Student: A tyrosine stands out from one helix of our target, a putative endonuclease from Cyclobacteriaceae, offering a ring to pack against and a hydroxyl to bond with.

The target is: MKTFVYILYSEKLNRFYIGLTTLSVEERIENHLKKKYAKLNFTQKADDWKLYLSFEVLNYSQGRQLELFIKRMKSSKFIKSLKEDKVKYESILNKFKSF

The starting minibinder, 80 residues long, is: NEKEKQRRLRKQAYSEAKQGYKLIRKVEKGKATKDSVEDLKAYLAISKELRAEIKSKRVRRFLKRFARRLKKAIKLAKKQ

This is the structural model for those sequences.
């Protein structure tokens, strides 16, 4: 069962959204854009969310820990560096491999 | 298919709750860390997303209880 940590970006808000899914990332994005989660979800504030980056993880526990770590950083600069630096991307992914 | 999707979502819900309740209990014992509030908020967000997608009334009620416990734990963690 594939698990993904995904990061969306909205130019309108200049904001990132970090999520975790065991479904396809594309289906998850579509649900956000259709406002399926509208009452309860920050993503309803914009209609231009696009996939910025994703991680395919080994299992759900790894994905949850990676997602929490990225959220705690509270840093758009850090998120951008994950896309720009493959070594950093792999390092972060491997940090939680043993979970 | 829809049956398989629902099964995966339910498994996800129980996995989230298992991890989230460990954090809730830690906070209830007065052992919140500097990361606890943000971590609890993350569990709360995914619980709401799963509740919107899961058809099982039993699992939706479980997630509603989990969300209530998370909200209480967030308030408690902020005081620590």
């Amino acid at each position: 069962m594939k698990t993904f940590v995904y990061i969306l970006y909205s130019e309108k808000l200049n904001r990132f959204y970090i999520g975790l899914t065991t479904l396809s990332v594309e289906e998850r994005i579509e649900n956000h854009l259709k406002k399926k989660y509208a009452k309860l979800n920050f993503t309803q504030k914009a209609d231009d969310w696009k996939l910025y980056l994703s991680f395919e993880v080994l299992n759900y526990s790894q994905g949850r820990q990676l997602e929490l770590f990225i959220k705690r950083m509270k840093s758009s600069k850090f998120i951008k560096s994950l896309k720009e630096d493959k070594v950093k991307y792999e390092s972060i992914l491997n940090k939680f491999k043993s979970f | 298919n829809e049956k398989e999707k629902q099964r995966r979502l339910r498994k996800q819900a129980y996995s989230e709750a298992k991890q989230g309740y460990k954090l809730i209990r830690k906070v209830e014992k007065g052992k919140a860390t500097k990361d606890s509030v943000e971590d609890l908020k993350a569990y709360l967000a995914i619980s709401k997303e799963l509740r919107a997608e899961i058809k099982s009334k039993r699992v939706r009620r479980f997630l509603k209880r989990f969300a209530r416990r998370l909200k209480k734990a967030i308030k408690l963690a902020k005081k620590q």

How do they meet?

Tutor: That tyrosine is target Y60, and binder helix 1 lies against it. Helix 2 presents acidic side chains to target R28, R72 and K74. All structures and outcomes here are model predictions, and experiments could disagree.

Student: What happens with Q12->F in helix 1, plus D35->W and D39->E in helix 2?

Tutor: Binder Q12 hydrogen-bonds to target T22 and Y60, D35 rests on target R72, and D39 touches target L68 and forms a salt bridge with R72. The combination is expected to hurt, so the start remains the running best. The variant has no reliable placement. Aromatic rings may suit these polar contacts poorly, but no single mutation can be blamed.

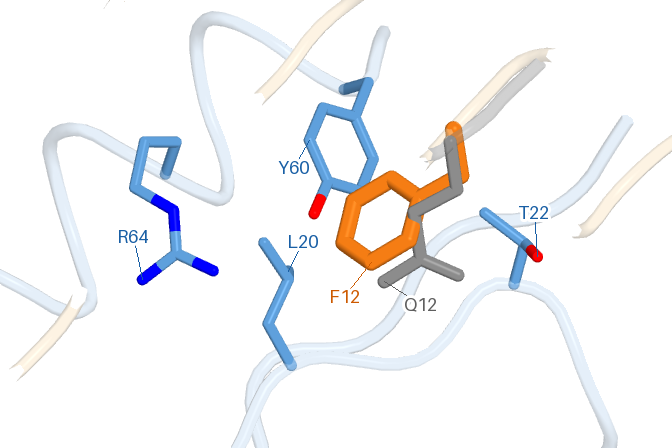
Q12->F near target T22, Y60 and R64, overlaid on the earlier pose, with the old side chain gray, the new one orange and target residues blue. Here and below, any dashes link polar atoms that lie close in one sampled model; the text goes by what most predictions agree on, which may be fewer bonds.

Student: What about E38->S with V59->I?

Tutor: Binder E38, in helix 2, pairs with target K74, while V59, in helix 3, has no lasting target contact. These mutations are expected to help, and this design becomes the running best. S38 just grazes target K71 and R72, and binder E49 stops packing against target Y37. A smaller residue may fit better at 38, though I59 could contribute through the fold.

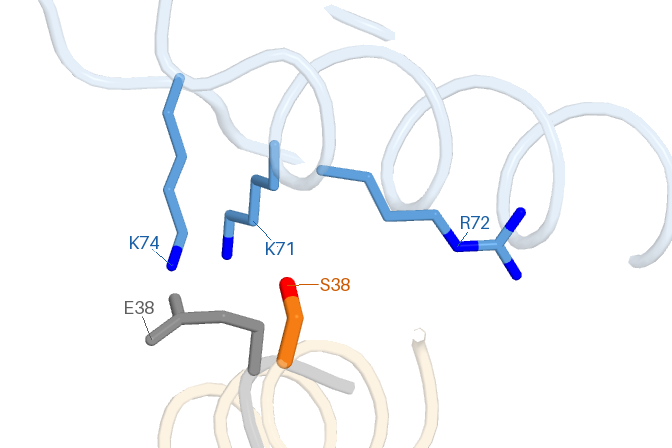
E38->S beside target K71, R72 and K74.

Student: And E49->D, in helix 2?

Tutor: Binder E49 hydrogen-bonds to target Y17 and N41. Shortening it is expected to hurt badly, and the pose becomes uncertain. Aspartate keeps the charge but is one carbon shorter, so in this design it may struggle to reach those partners.

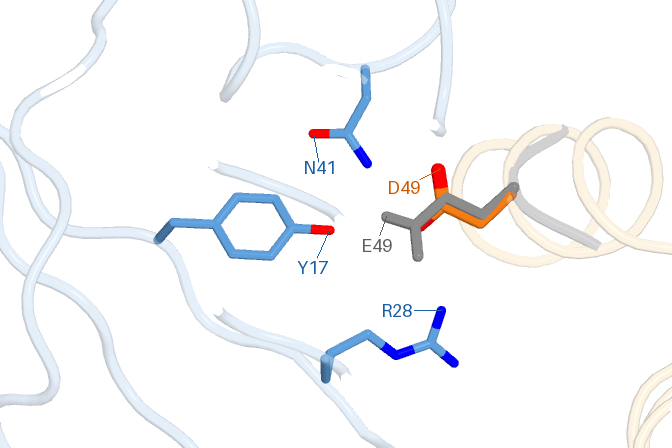
E49->D overlaid on the earlier pose, near target Y17, R28 and N41.

Student: How does S38->D fare?

Tutor: Binder S38 lightly brushes target K71 and R72. Aspartate is expected to hurt greatly, with no dependable pose to inspect. Nearby positive charges would seem to invite an acid, but perhaps this one sheds water without reaching a good pairing geometry.

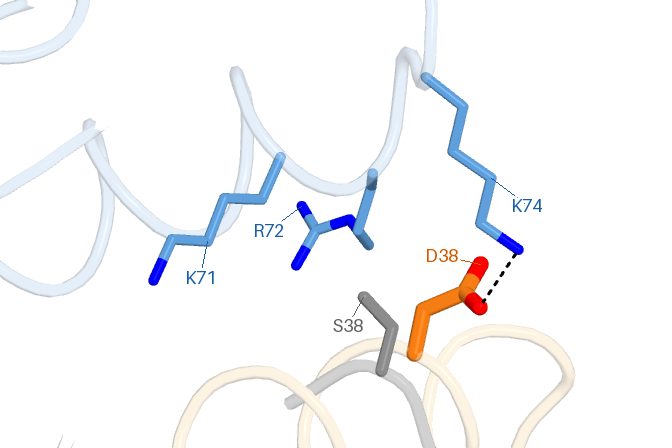
S38->D with target K71, R72 and K74.

Student: Suppose we combine D35->Y, S38->Y and A42->W.

Tutor: Along binder helix 2, D35 meets target R72, A42 meets target K71, and S38 skims both. This is expected to hurt severely, and the binder finds no clear position. Three large rings probably crowd a closely fitting stretch.

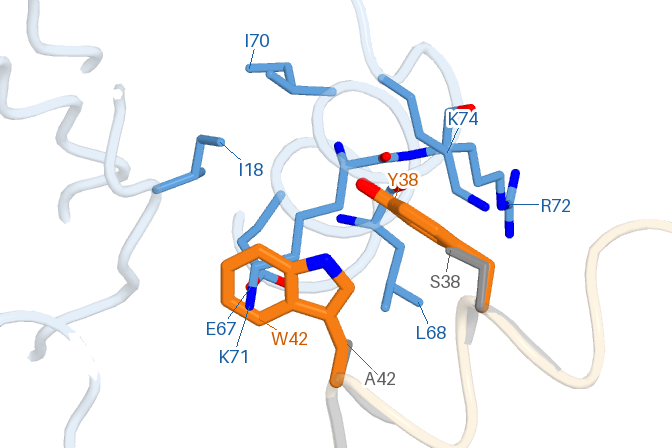
A42->W and S38->Y overlaid on the earlier pose, around target E67, L68, K71, R72 and K74.

Student: What do A42->G and E49->D do together?

Tutor: Binder A42 leans on target K71, and E49 bonds to target Y17 and N41. The pair is expected to hurt a great deal, leaving the contacts unresolved. Glycine can loosen a helix, but E49->D already does poorly alone, so glycine's share is unknown.

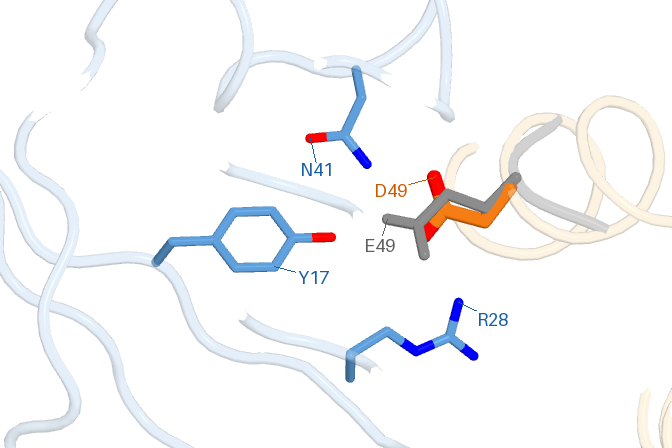
E49->D superimposed on the earlier pose beside target Y17, R28 and N41.

Student: And Y43->L?

Tutor: Binder Y43, in helix 2, lies against target R64. Leucine is expected to hurt substantially, and no trustworthy pose emerges. Tyrosine's flat ring and polar tip may suit arginine better than a branched hydrocarbon does.

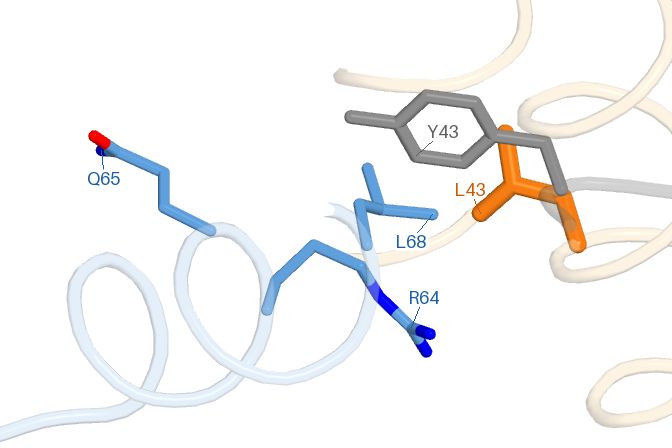
Y43->L near target R64, Q65 and L68.

Student: What about Y43->F with D39->F?

Tutor: Binder Y43 contacts target R64, while D39 touches target L68 and pairs with R72. These mutations are expected to hurt heavily, with the placement left in doubt. Losing the salt bridge is a plausible cause, although the missing tyrosine hydroxyl could matter too.

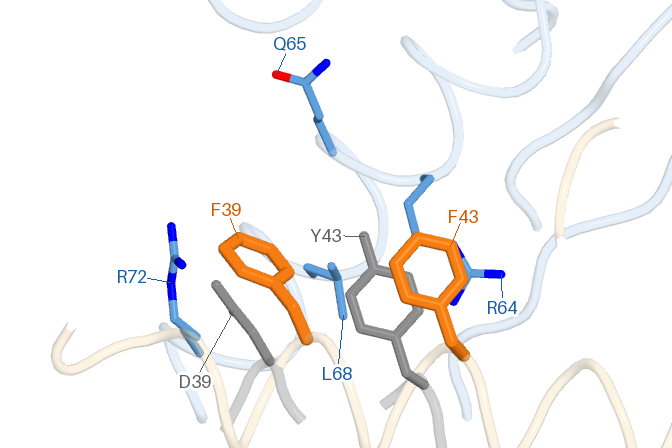
D39->F and Y43->F facing target R64, Q65, L68 and R72.

Student: What does Q12->I do?

Tutor: In the running best, binder Q12 rests on target Y60 and hydrogen-bonds to it. Isoleucine is expected to hurt sharply. Its contacts cannot be assigned, but its side chain cannot hydrogen-bond, which suggests that this spot needs polarity as well as packing.

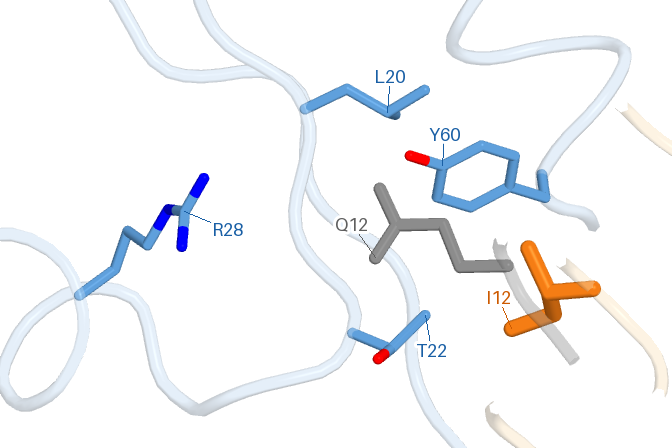
Q12->I among target L20, T22, R28 and Y60.

Student: How about E49->Y?

Tutor: That replaces the binder's link to target Y17 and N41. It is expected to hurt badly and yields no convincing pose. Tyrosine can hydrogen-bond, but it is bulky and uncharged, probably a poor match so near target R28.

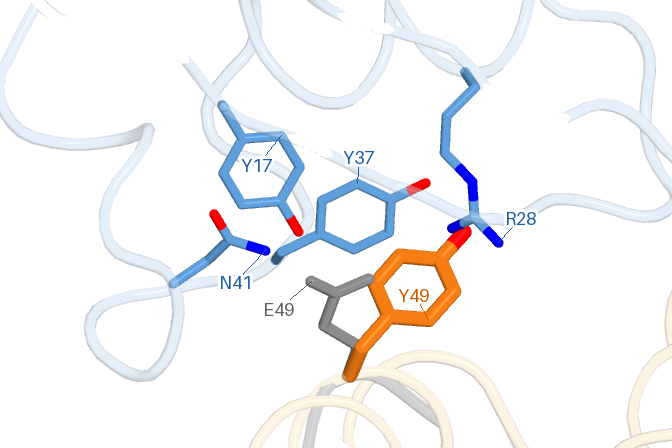
E49->Y overlaid on the earlier pose, with target Y17, R28, Y37 and N41.

Student: And E49->D with R51->K?

Tutor: Binder E49 bonds to target Y17 and N41, whereas R51, also in helix 2, has no consistent target partner. This too is expected to hurt greatly, and the arrangement is uncertain. Exchanging one positive residue for another apparently does not offset the shorter acid.

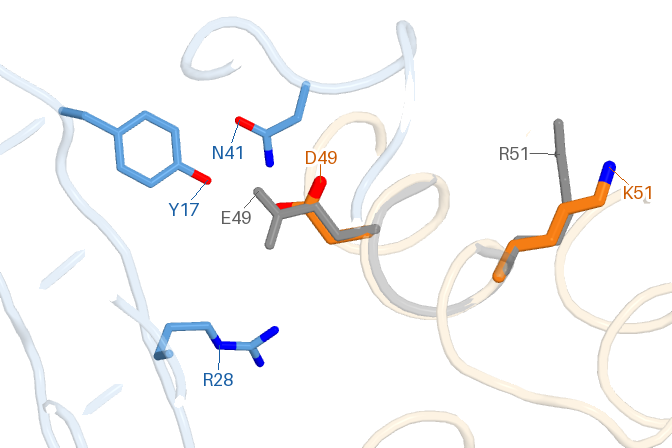
E49->D and R51->K overlaid on the earlier pose, with target Y17, R28 and N41.

Student: What happens with A45->S?

Tutor: Binder A45, in helix 2, makes no regular contact with the target. Serine is expected to help, and it joins the running best. It only brushes target K71. A small hydroxyl may suit these polar surroundings, though so faint a contact hardly explains the gain.

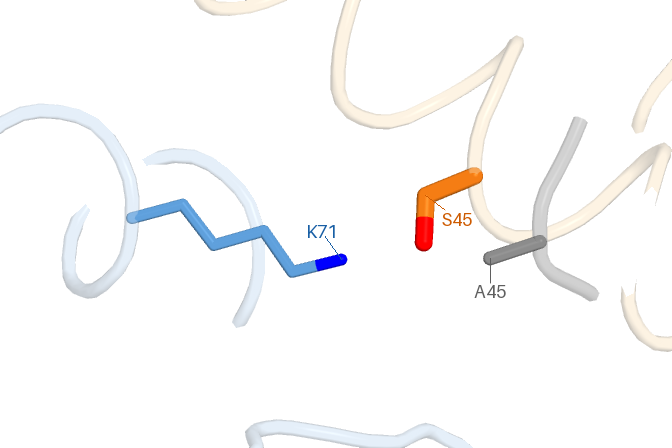
A45->S next to target K71.

Student: From there, what about D35->Y with E49->D?

Tutor: Binder D35 rests on target R72, and E49 now bonds only to target Y17. The pair is expected to hurt severely. Yet Y35 still lies against R72, and D49 bonds to both target Y17 and N41, so the contacts do not explain the loss.

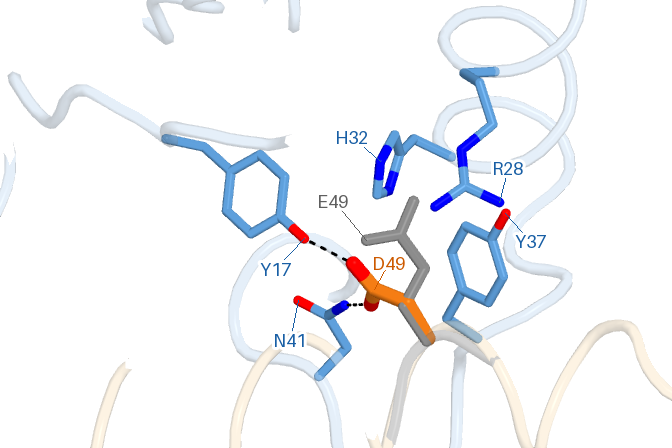
E49->D near target Y17, R28 and N41, with the old binder overlaid on the new pose.

Student: And K5->N, I46->T and E49->D?

Tutor: Binder K5, in helix 1, has no persistent contact in the running best. I46, in helix 2, grazes target R64, and E49 bonds to target Y17. Together the mutations are expected to help greatly, and all three are carried forward.

N5 packs against target L23, and T46 hydrogen-bonds to target R64. D49 bonds to target Y17 and N41 and forms a salt bridge with R28. Binder Q12 also gains a bond to target T22, and binder K11 reaches target M1. Threonine, smaller and more polar than isoleucine, may let helix 2 settle where the shorter acid works, but the credit belongs to the set.

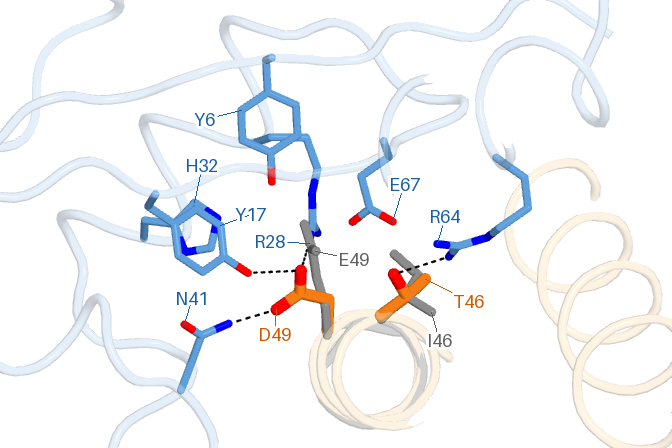
E49->D and I46->T near target Y17, R28, N41 and R64, with the old binder overlaid on the new pose.

Student: What does Q12->E do?

Tutor: Binder Q12 now bonds to target T22, Y60 and the backbone of L20. Glutamate is expected to make little difference, so Q12 stays. E12 packs against target T21, T22 and Y60, bonds to T22 and pairs with R28, but loses the bonds to L20 and Y60. Contacts also come and go elsewhere, and the trades probably cancel.

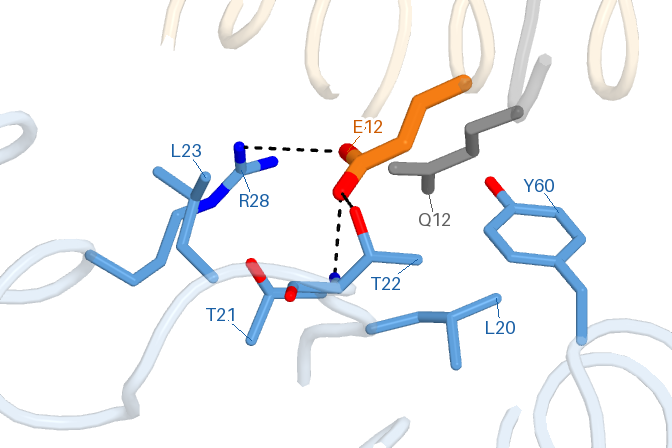
Q12->E among target L20, T21, T22, R28 and Y60.

Student: How about S45->D?

Tutor: In the running best, binder S45 hydrogen-bonds to target Y17. The mutation is expected neither to help nor to hurt appreciably, and serine is kept. D45 forms a salt bridge with target K71 instead, perhaps an exchange of similar worth.

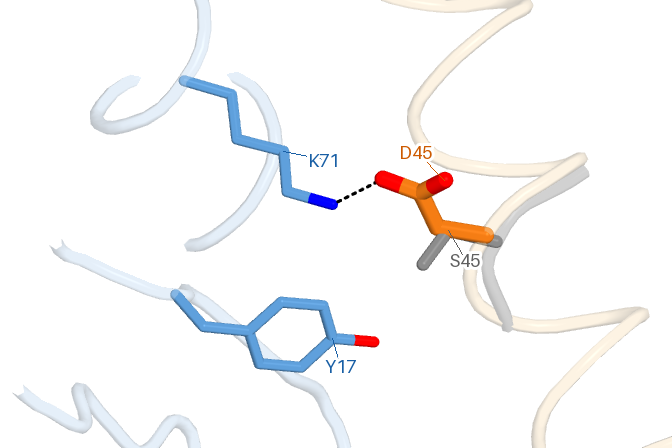
S45->D with target Y17 and K71.

Student: What about D39->Y, D49->N and A52->D?

Tutor: Binder D39 pairs with target R72 and touches L68. D49 engages target Y17, N41 and R28, and A52, further along helix 2, rests on target Y37. This design is expected to hurt badly.

Y39 lies against target R64 and L68, while N49 keeps only the bond to target N41. D52 contacts the target from Y37 through N41 and bonds to Q44. The salt bridges from positions 39 and 49 are both gone, which may outweigh all the new contacts.

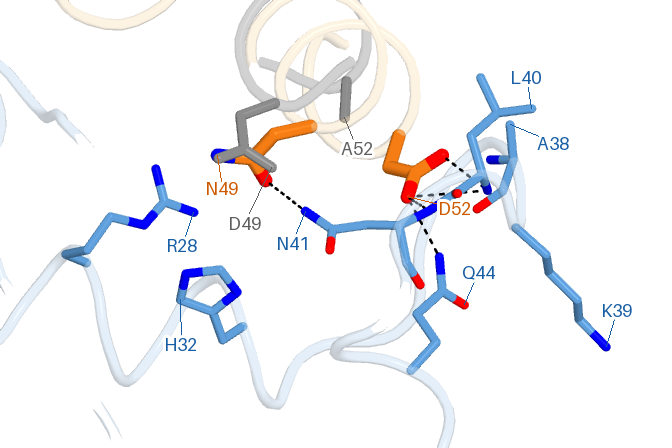
D49->N and A52->D near target R28, A38, K39, L40, N41 and Q44.

Student: And T46->I with D49->F?

Tutor: Binder T46 bonds to target R64, and D49 to target Y17, N41 and R28. Replacing both is expected to hurt heavily, leaving no credible pose. Neither new side chain can hydrogen-bond, so that polar network is probably lost.

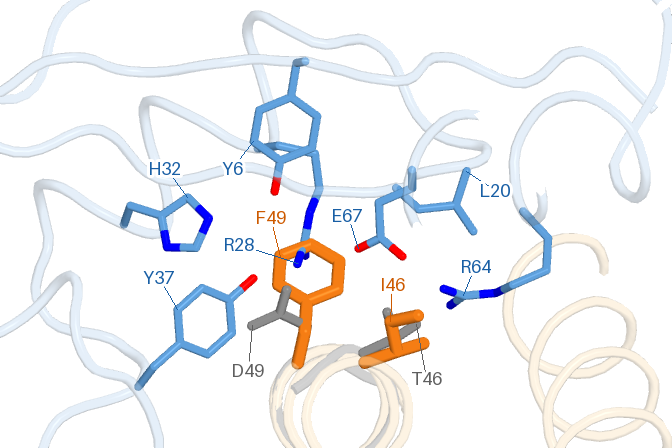
D49->F and T46->I overlaid on the earlier pose, near target R28, H32, Y37 and R64.

Student: What does A52->Y do?

Tutor: Binder A52 sits against target Y37. Tyrosine is expected to leave things about the same, so alanine remains. Y52 touches target K35 and Y37, but binder E53 shifts its packing from Y37 to target N31, and binder D49 packs less against target R28. There seems to be room for a ring without much reward.

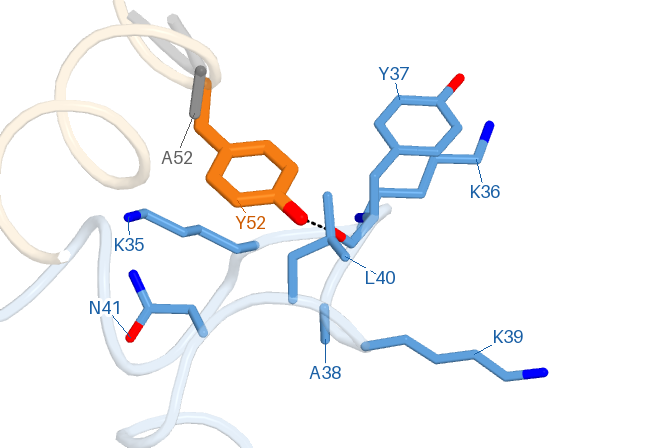
A52->Y beside target K35, K36 and Y37.

Student: Which design is best overall?

Tutor: It carries K5->N, E38->S, A45->S, I46->T, E49->D and V59->I. It is predicted to do far better than the start, with a confidently modelled interface.

Its sequence is: NEKENQRRLRKQAYSEAKQGYKLIRKVEKGKATKDSVSDLKAYLSTSKDLRAEIKSKRIRRFLKRFARRLKKAIKLAKKQ

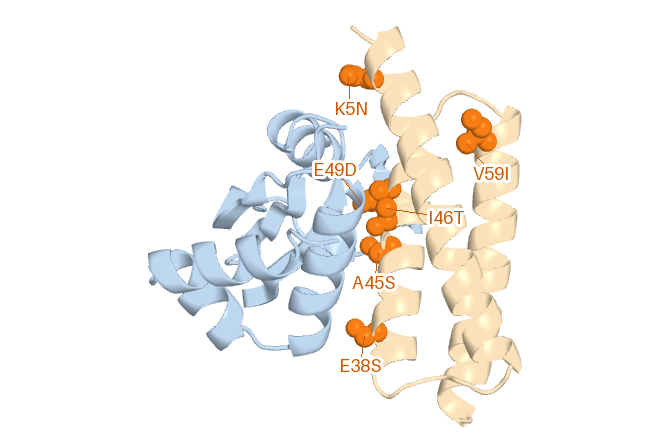
The whole final complex, with the target pale blue, the binder pale orange and side chains that differ from the start as orange spheres.

Student: So what does this target want from a binder?

Tutor: On binder helix 1, the predictions favor glutamine or glutamate at 12, facing target T22 and Y60, with S15 and E16 also against Y60. On helix 2, they favor aspartates at 35 and 39 for target R72, serine at 38, alanine at 42 and tyrosine at 43 against target R64. Position 45 suits a small polar residue. Position 49 needs an acid for target Y17, N41 and R28, with aspartate favored only alongside binder T46 and N5. Binder E53 adds another salt bridge to R28.

The predictions argue against hydrophobic residues at 12, aspartate at 38, leucine at 43 and rings at 49. Rings at 35, 38, 39 and 42 also fare poorly, though only combinations show this. Overall, they favor well-placed polar side chains over added bulk, each judged together with its neighbors.